The starting design is a 94-residue minibinder against glucose-1-phosphate thymidylyltransferase from the Parcubacteria group. All structures and binding outcomes here are computed predictions, not experimental measurements.

Target sequence: MKAVVMAGGHGSRLVPLKRFLNKHTLPVYDKPMIEHVILSLARGGVDEILVLLNLRYPETVMEILEDGHRFGCDIYYRYVCSVDGPGRQLWLAKKWVAGEDFVLMLGDALYLCDLDFRTVRSPHMWTMPLQDLDDPSKYGQVKVEGERVLELREKPKELFSGLIQTAVWKLPPDAFDRAARLGKEHQGEVHVGMVTEQYVAEGLMTHTPIPPRSYIDLGTQEALFQGHLLLHERALAATRQAAE

Starting binder sequence: GPDVTVKFEESGDDWAIFTVTINDDPLELIIRGFDPDDGEVREKPVVRLIADDDIDSDTDYYYRFGGNKLKIVAKTDDSTEEYDFDLTEILKLR

The binder's strand 5 runs beside the target strand spanning D74 to Y79, with binder Y63 pairing backbone to backbone with target Y77. Binder Y62 packs against target L50, R78 and W96, while binder Y63 and F65 meet target M62 on a neighbouring helix. Salt bridges join binder R32, K44 and R64 to acidic target residues, and binder D53 and D60 to basic ones.

## Mutant 1

D52→S/I55→P is predicted to benefit binding. Both mutations lie in a binder loop. S52 makes a backbone hydrogen bond to target R78, where D52 had no steady contact, and P55 trades packing on target W91 for a backbone hydrogen bond to it. Proline restricts the backbone and may help settle the loop, though neither mutation is tested alone. This becomes the best design so far.

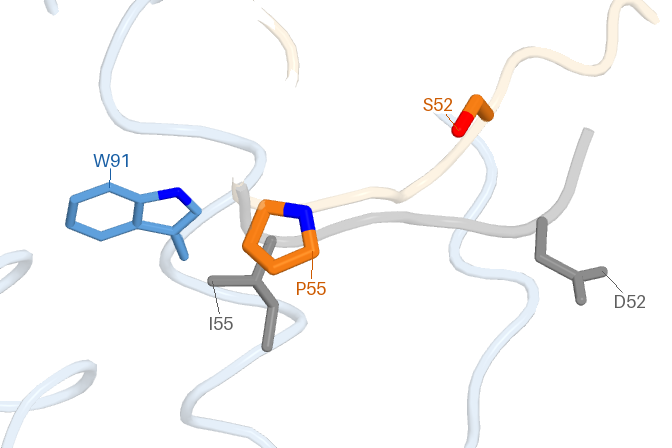
Binder I55→P and D52→S with target W91, showing old side chains in gray, new ones in orange and target residues in blue. Throughout, dashed lines are the polar contacts of just the one model drawn; the description keeps to bonds found in a majority of the models.

## Mutant 2

The prediction places E43→R/K44→R/P55→I/T76→S below the best design so far. Binder R44 gains a salt bridge to target E66, while the changes at 43 and 76 barely involve the target. Restoring I55 removes the bond to target W91, and binder S52 loses its bond to target R78. These loop losses may outweigh the new charge pair.

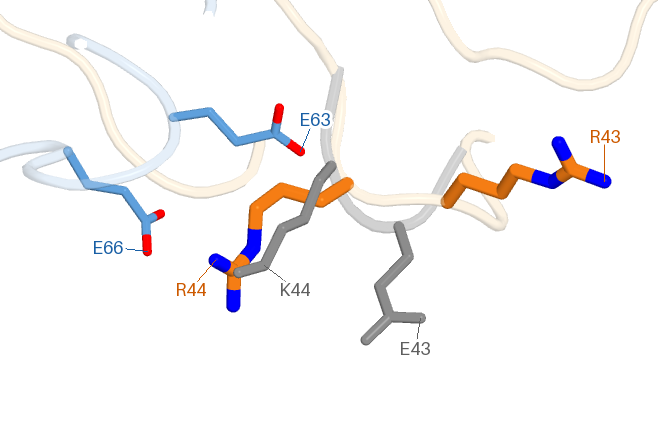
Binder K44→R and E43→R with target E63 and E66.

## Mutant 3

The computed outcome of R32→K/D53→E is no real change in binding. On strand 3, binder K32 forms a salt bridge with target E59, which R32 only grazed. The longer binder E53 adds hydrogen bonds along target C81 to V83. These extra polar contacts bring no evident advantage, perhaps because water competes for them, and the mutations are not kept.

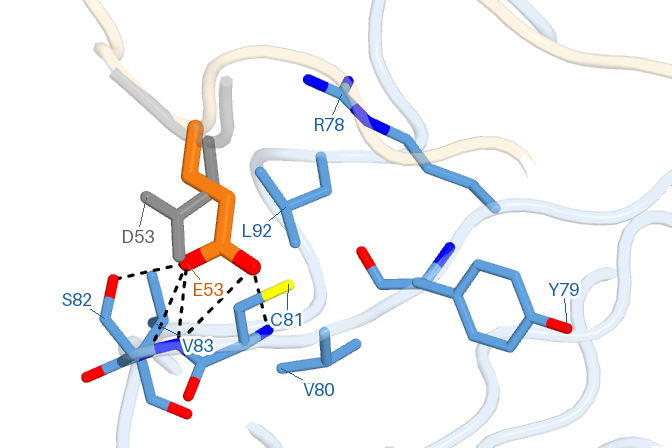
Binder D53→E with target R78 to V83 and L92.

## Mutant 4

In the Y63→D/K75→S mutant, the binder's predicted hold is much weaker. Binder D63 keeps the backbone pairing with target Y77 but loses the ring's packing on target M62, Y77 and Y79 and its hydrogen bond to Y79. On strand 6, S75 loses contact with target W96. A small, charged side chain on a largely nonpolar patch is the likelier cause.

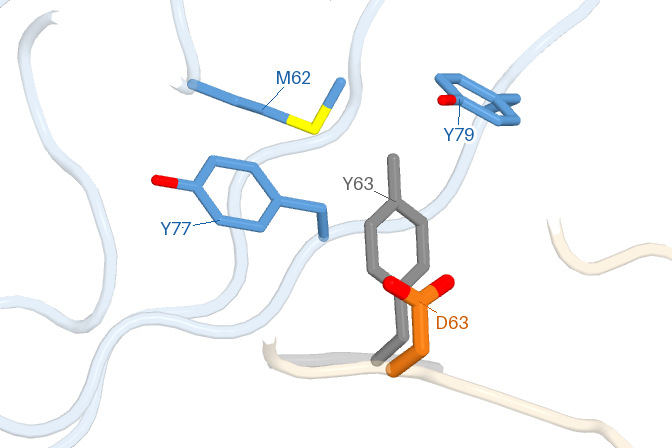
Binder Y63→D with target M62, Y77 and Y79.

## Mutant 5

R32→Q/R48→Y/Y63→E/R64→Y is modelled as a far worse binder than the best design so far. Binder E63 again retains only the backbone pairing. Binder Y48 and Y64 replace salt bridges to target E59 and D74 with hydrogen bonds, and Q32 makes no steady contact. Losing the ring at 63 and weakening the charge pairs could both contribute.

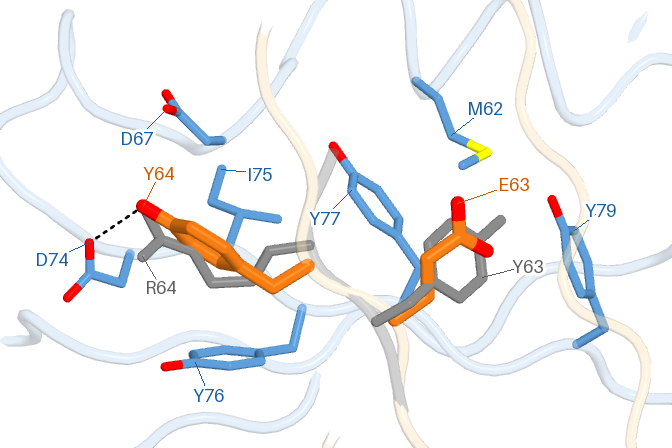
Binder R64→Y and Y63→E with target M62, D67, D74 to Y77 and Y79.

## Mutant 6

D53→E/D58→Q/Y61→D/Y63→R is predicted to be very harmful, and the binder cannot be placed reliably. The mutations put charges at two strand 5 positions: Y61, whose backbone bonded to target R78, and Y63. With a positive charge at 63 faring as poorly as the negative ones, loss of the ring is a plausible shared cause.

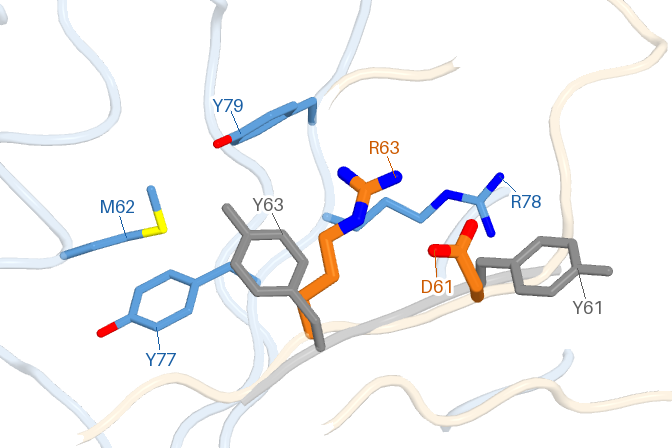
Binder Y63→R and Y61→D with target M62 and Y77 to Y79.

## Mutant 7

F8→Y/D38→T/R48→F/K75→A ranks above the best design so far in predicted binding. On strand 4, binder F48 gives up arginine's salt bridge to target E59 and packs against target E59, M62 and Y79, joining the patch beside binder Y63. A75 keeps contact with target K95 while removing a positive charge next to it. Positions 8 and 38 make no steady contact. Nonpolar packing and reduced repulsion may both help, but their shares are unresolved. All four mutations are carried forward.

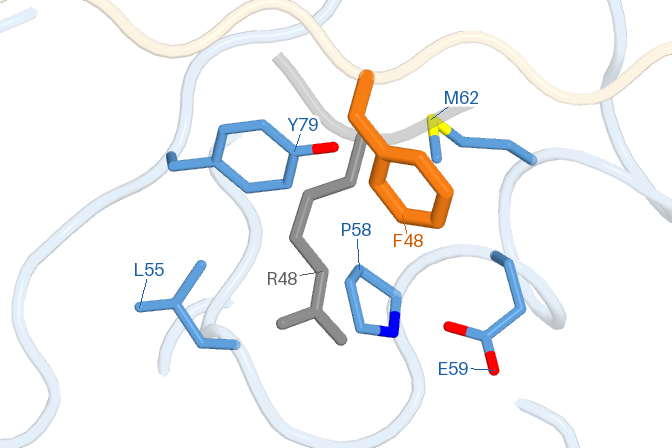
Binder R48→F with target L55, P58, E59, M62 and Y79.

## Mutant 8

The expected outcome of R32→S/F48→Y/L49→F/R64→A is a large loss of binding. Binder R64 formed salt bridges with target D67 and D74, whereas A64 only packs on target Y76. Binder Y48 hydrogen-bonds to target E59 but leaves target M62 and Y79, and positions 32 and 49 remain marginal. Leaving the acidic pair without its partner probably accounts for much of the loss.

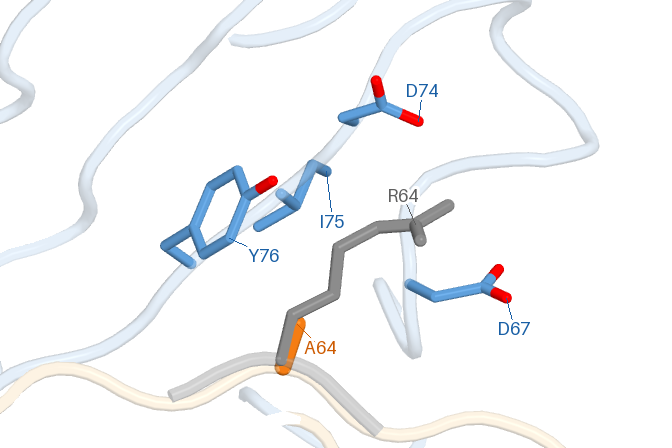
Binder R64→A with target D67 and D74 to Y76.

## Mutant 9

With R32→T/F48→A/D58→E/A75→K, the modelled hold on the target is weaker. Binder A48 reaches only target Y79, and E58 loses the backbone bond to target K95. K75 regains target W96 but returns a positive charge beside K95, while T32 picks up target L17. The smaller side chain at 48 and the changes around target K95 are both possible causes.

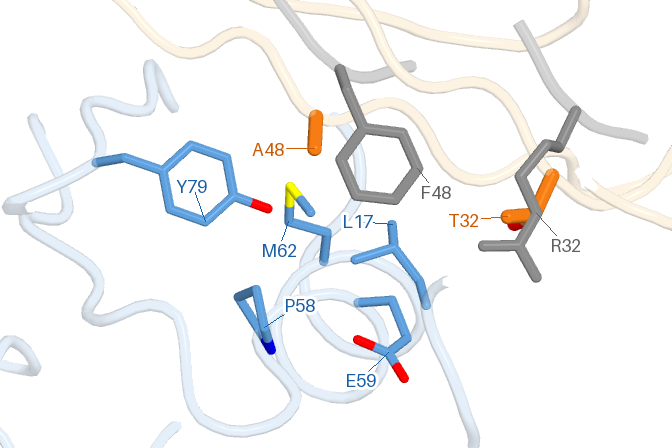
Binder F48→A and R32→T with target L17, P58, E59, M62 and Y79.

## Mutant 10

L49→R/Y62→D looks far worse in the prediction than the best design so far, and no dependable arrangement of the complex emerges. Binder L49 had little target contact, but Y62 packed among target L50, R78 and W96 and hydrogen-bonded to the backbone of target L92 and W96. Aspartate is too short and polar to fill that role, although R49 could also disturb the binder's own sheet.

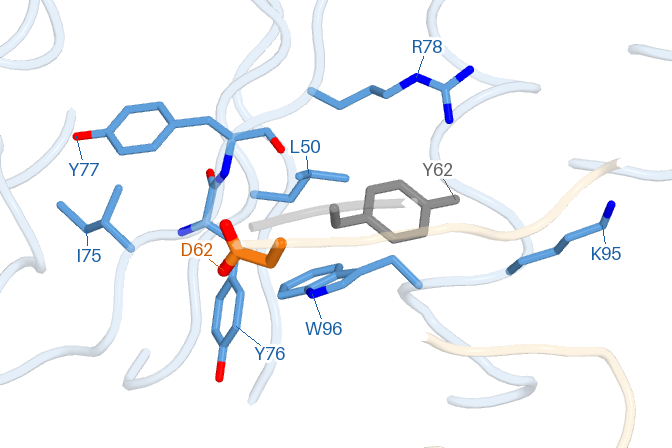
Binder Y62→D, laid onto the earlier design's pose, with target L50, I75 to R78, K95 and W96.

## Mutant 11

S57→K/Y61→F/F65→L/A75→P is computed to harm binding severely. Binder L65 gains a backbone bond with target D67 but loses the ring's packing on target M62 and Y77. F61 loses the backbone bond to target R78, and K57 makes no steady contact. P75 still touches target K95, but proline lacks a backbone amide hydrogen and may distort strand 6.

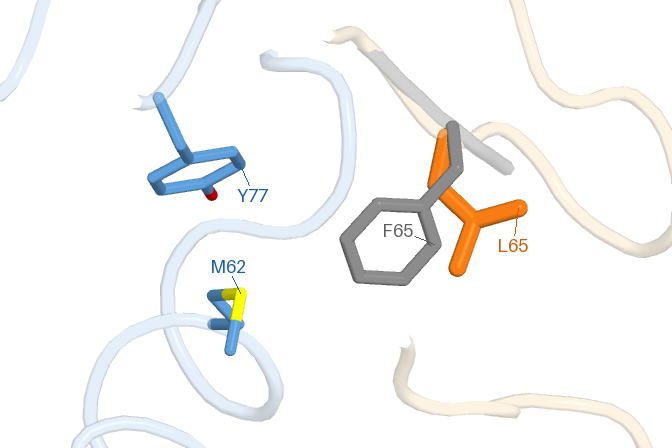
Binder F65→L with target M62 and Y77.

## Mutant 12

The prediction puts P2→A/I17→V/R32→T/F48→L level with the best design so far. Binder A2, V17 and T32 make no steady contact. L48 keeps target Y79 but loses target E59 and M62, while the binder loop at 52 to 57 gains hydrogen bonds. A bulky nonpolar side chain therefore seems sufficient at 48, even without a ring. The mutations are not kept.

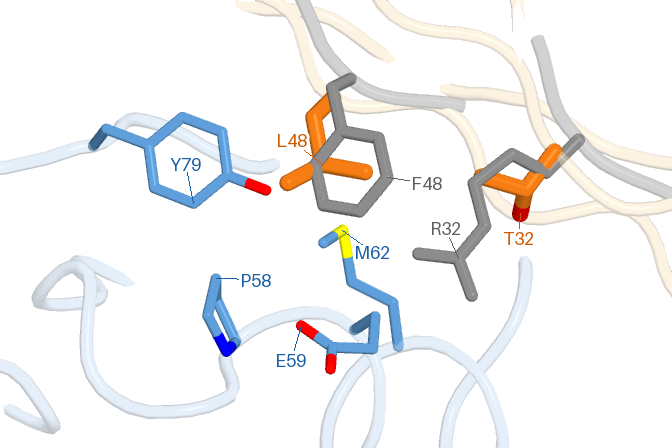
Binder F48→L and R32→T with target P58, E59, M62 and Y79.

## Mutant 13

The predicted result of D60→E/F65→W is a loss of binding. Binder E60 keeps the salt bridge to target R78 but loses the one to target K95. W65 still packs on target M62 and Y77, yet binder Y63 no longer packs on target Y79. Both larger side chains may fit strand 5's surroundings less well.

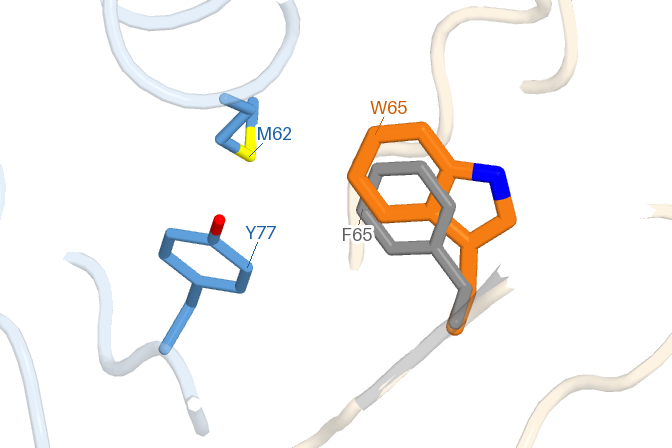
Binder F65→W with target M62 and Y77.

## Mutant 14

In the K44→T/I50→T/R64→H/V73→Y mutant, the expected hold is much weaker, and the binder's position is uncertain. Histidine is shorter than arginine and mostly neutral, so it is a poor partner for target D67 and D74. The other mutations alter binder residues that packed on target E66, Y79 and Y76, respectively, so no single cause can be assigned.

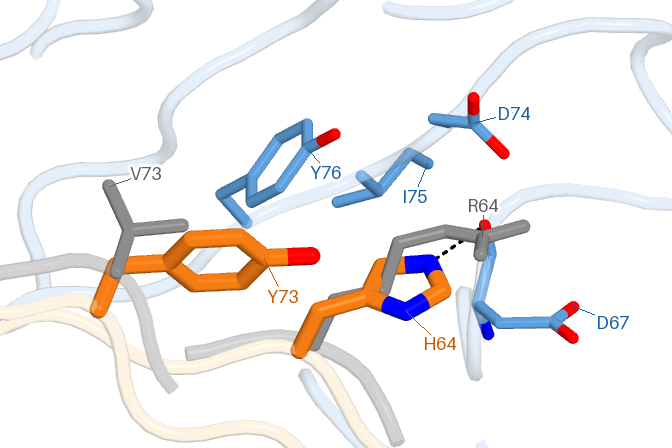
Binder R64→H and V73→Y with target D67 and D74 to Y76.

## Mutant 15

Y62→W/D77→L appears to be a worse binder than the best design so far in the model. Binder W62 still packs on target L50 and W96 but loses target R78 and the hydrogen bonds to the backbone of target L92 and W96. Binder L77 packs on target K95 but removes a nearby negative charge. The lost bonds suggest that tyrosine's hydroxyl matters along with its ring.

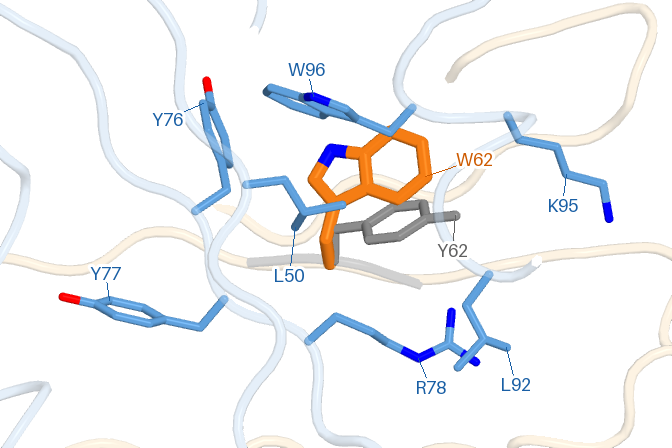
Binder Y62→W with target L50, Y76 to R78, L92, K95 and W96.

## Mutant 16

R32→N/V47→I/F65→K/T76→E is predicted to be harmful. Binder K65 abandons target M62 and Y77 and only brushes target E66 and D67. I47 adds a backbone bond to target Y79, while N32 and E76 offer little contact. The nearby acids apparently do not compensate for the lost ring.

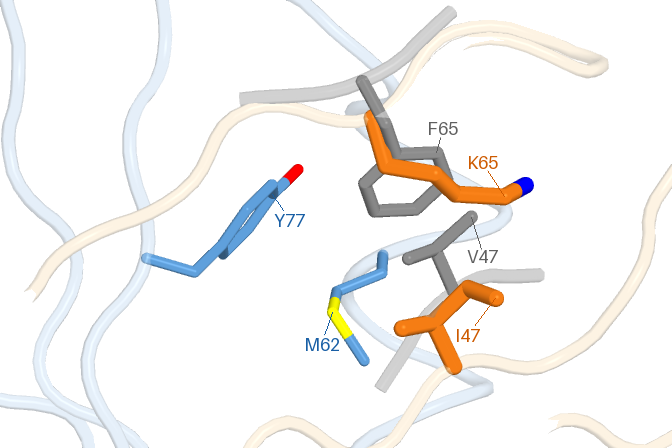
Binder F65→K and V47→I with target M62 and Y77.

## Mutant 17

R32→F/K44→I/F48→Y/Y61→L falls far below the best design so far in predicted binding. Binder Y48 scarcely reaches target Y79, and L61 loses the backbone bond to target R78. I44 shifts from target E66 to E63, binder V46 loses its packing, and F32 makes no steady contact. These scattered losses suggest a looser fit without identifying which mutation causes it.

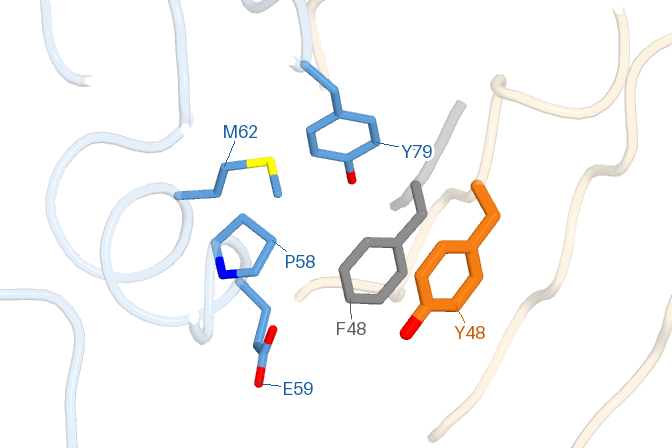
Binder F48→Y with target P58, E59, M62 and Y79.

## Mutant 18

The computed outcome of K44→F/Y62→D/Y63→A/F65→L is a large loss of binding, with no reliable placement on the target. Besides replacing the lysine beside target E66, it removes the strand 5 rings that met target W96, Y79 and M62, which probably leaves too little packing to locate the binder.

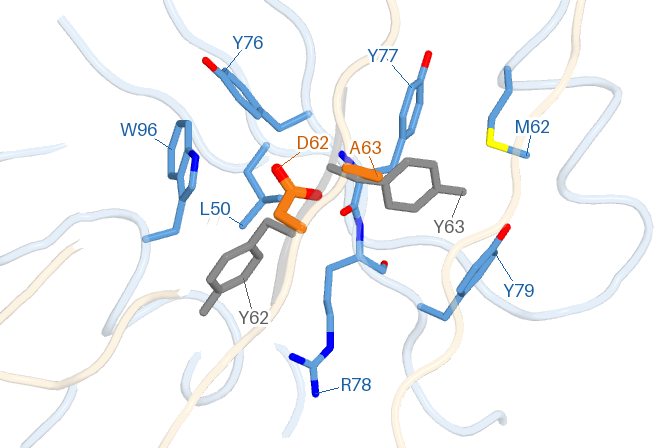
Binder Y62→D and Y63→A, laid onto the earlier design's pose, with target L50, M62, Y76 to Y79 and W96.

## Final design

The best design overall is mutant 7, which differs from the start by F8→Y/D38→T/R48→F/D52→S/I55→P/K75→A. It is predicted to bind better than the starting design, and its interface is modelled with confidence.

Final binder sequence: GPDVTVKYEESGDDWAIFTVTINDDPLELIIRGFDPDTGEVREKPVVFLIASDDPDSDTDYYYRFGGNKLKIVAATDDSTEEYDFDLTEILKLR

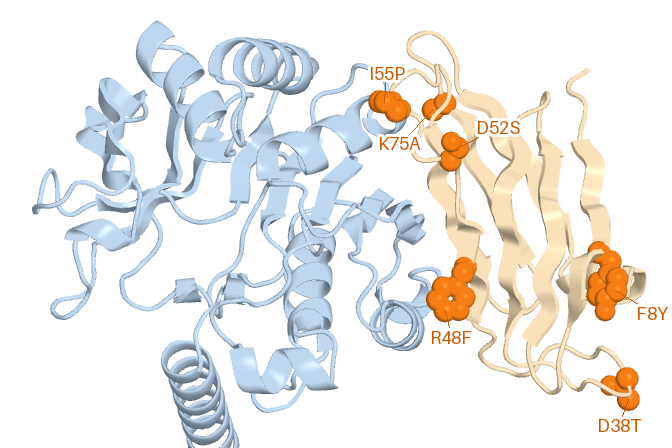
The whole final complex, with the target in pale blue, the binder in pale orange and side chains that differ from the start as orange spheres.

The predictions favor a binder strand that pairs with the target at Y77 and R78 and carries rings on both faces. Binder 62 is best as tyrosine, packing on target L50 and W96 and bonding to the nearby backbone. Binder Y63 and F65 cover target M62, Y77 and Y79, supported by phenylalanine or leucine at 48. Charges should match their surroundings, with binder R64 facing target D67 and D74, and binder D60 facing target R78 and K95. Binder S52, P55 and A75 accompany the predicted gains, though none is tested alone.

Designs fare worse with charged or smaller replacements for the rings at binder 62, 63 and 65, tryptophan at 62 or 65, loss of R64 or Y61, or tyrosine or alanine at 48. Each of these comes with other mutations, so the individual effects are inferred. Extra polar contacts at binder 32 and 53 bring no predicted gain, and the predictions favor keeping the aromatic packing and charge pairs of strand 5 intact.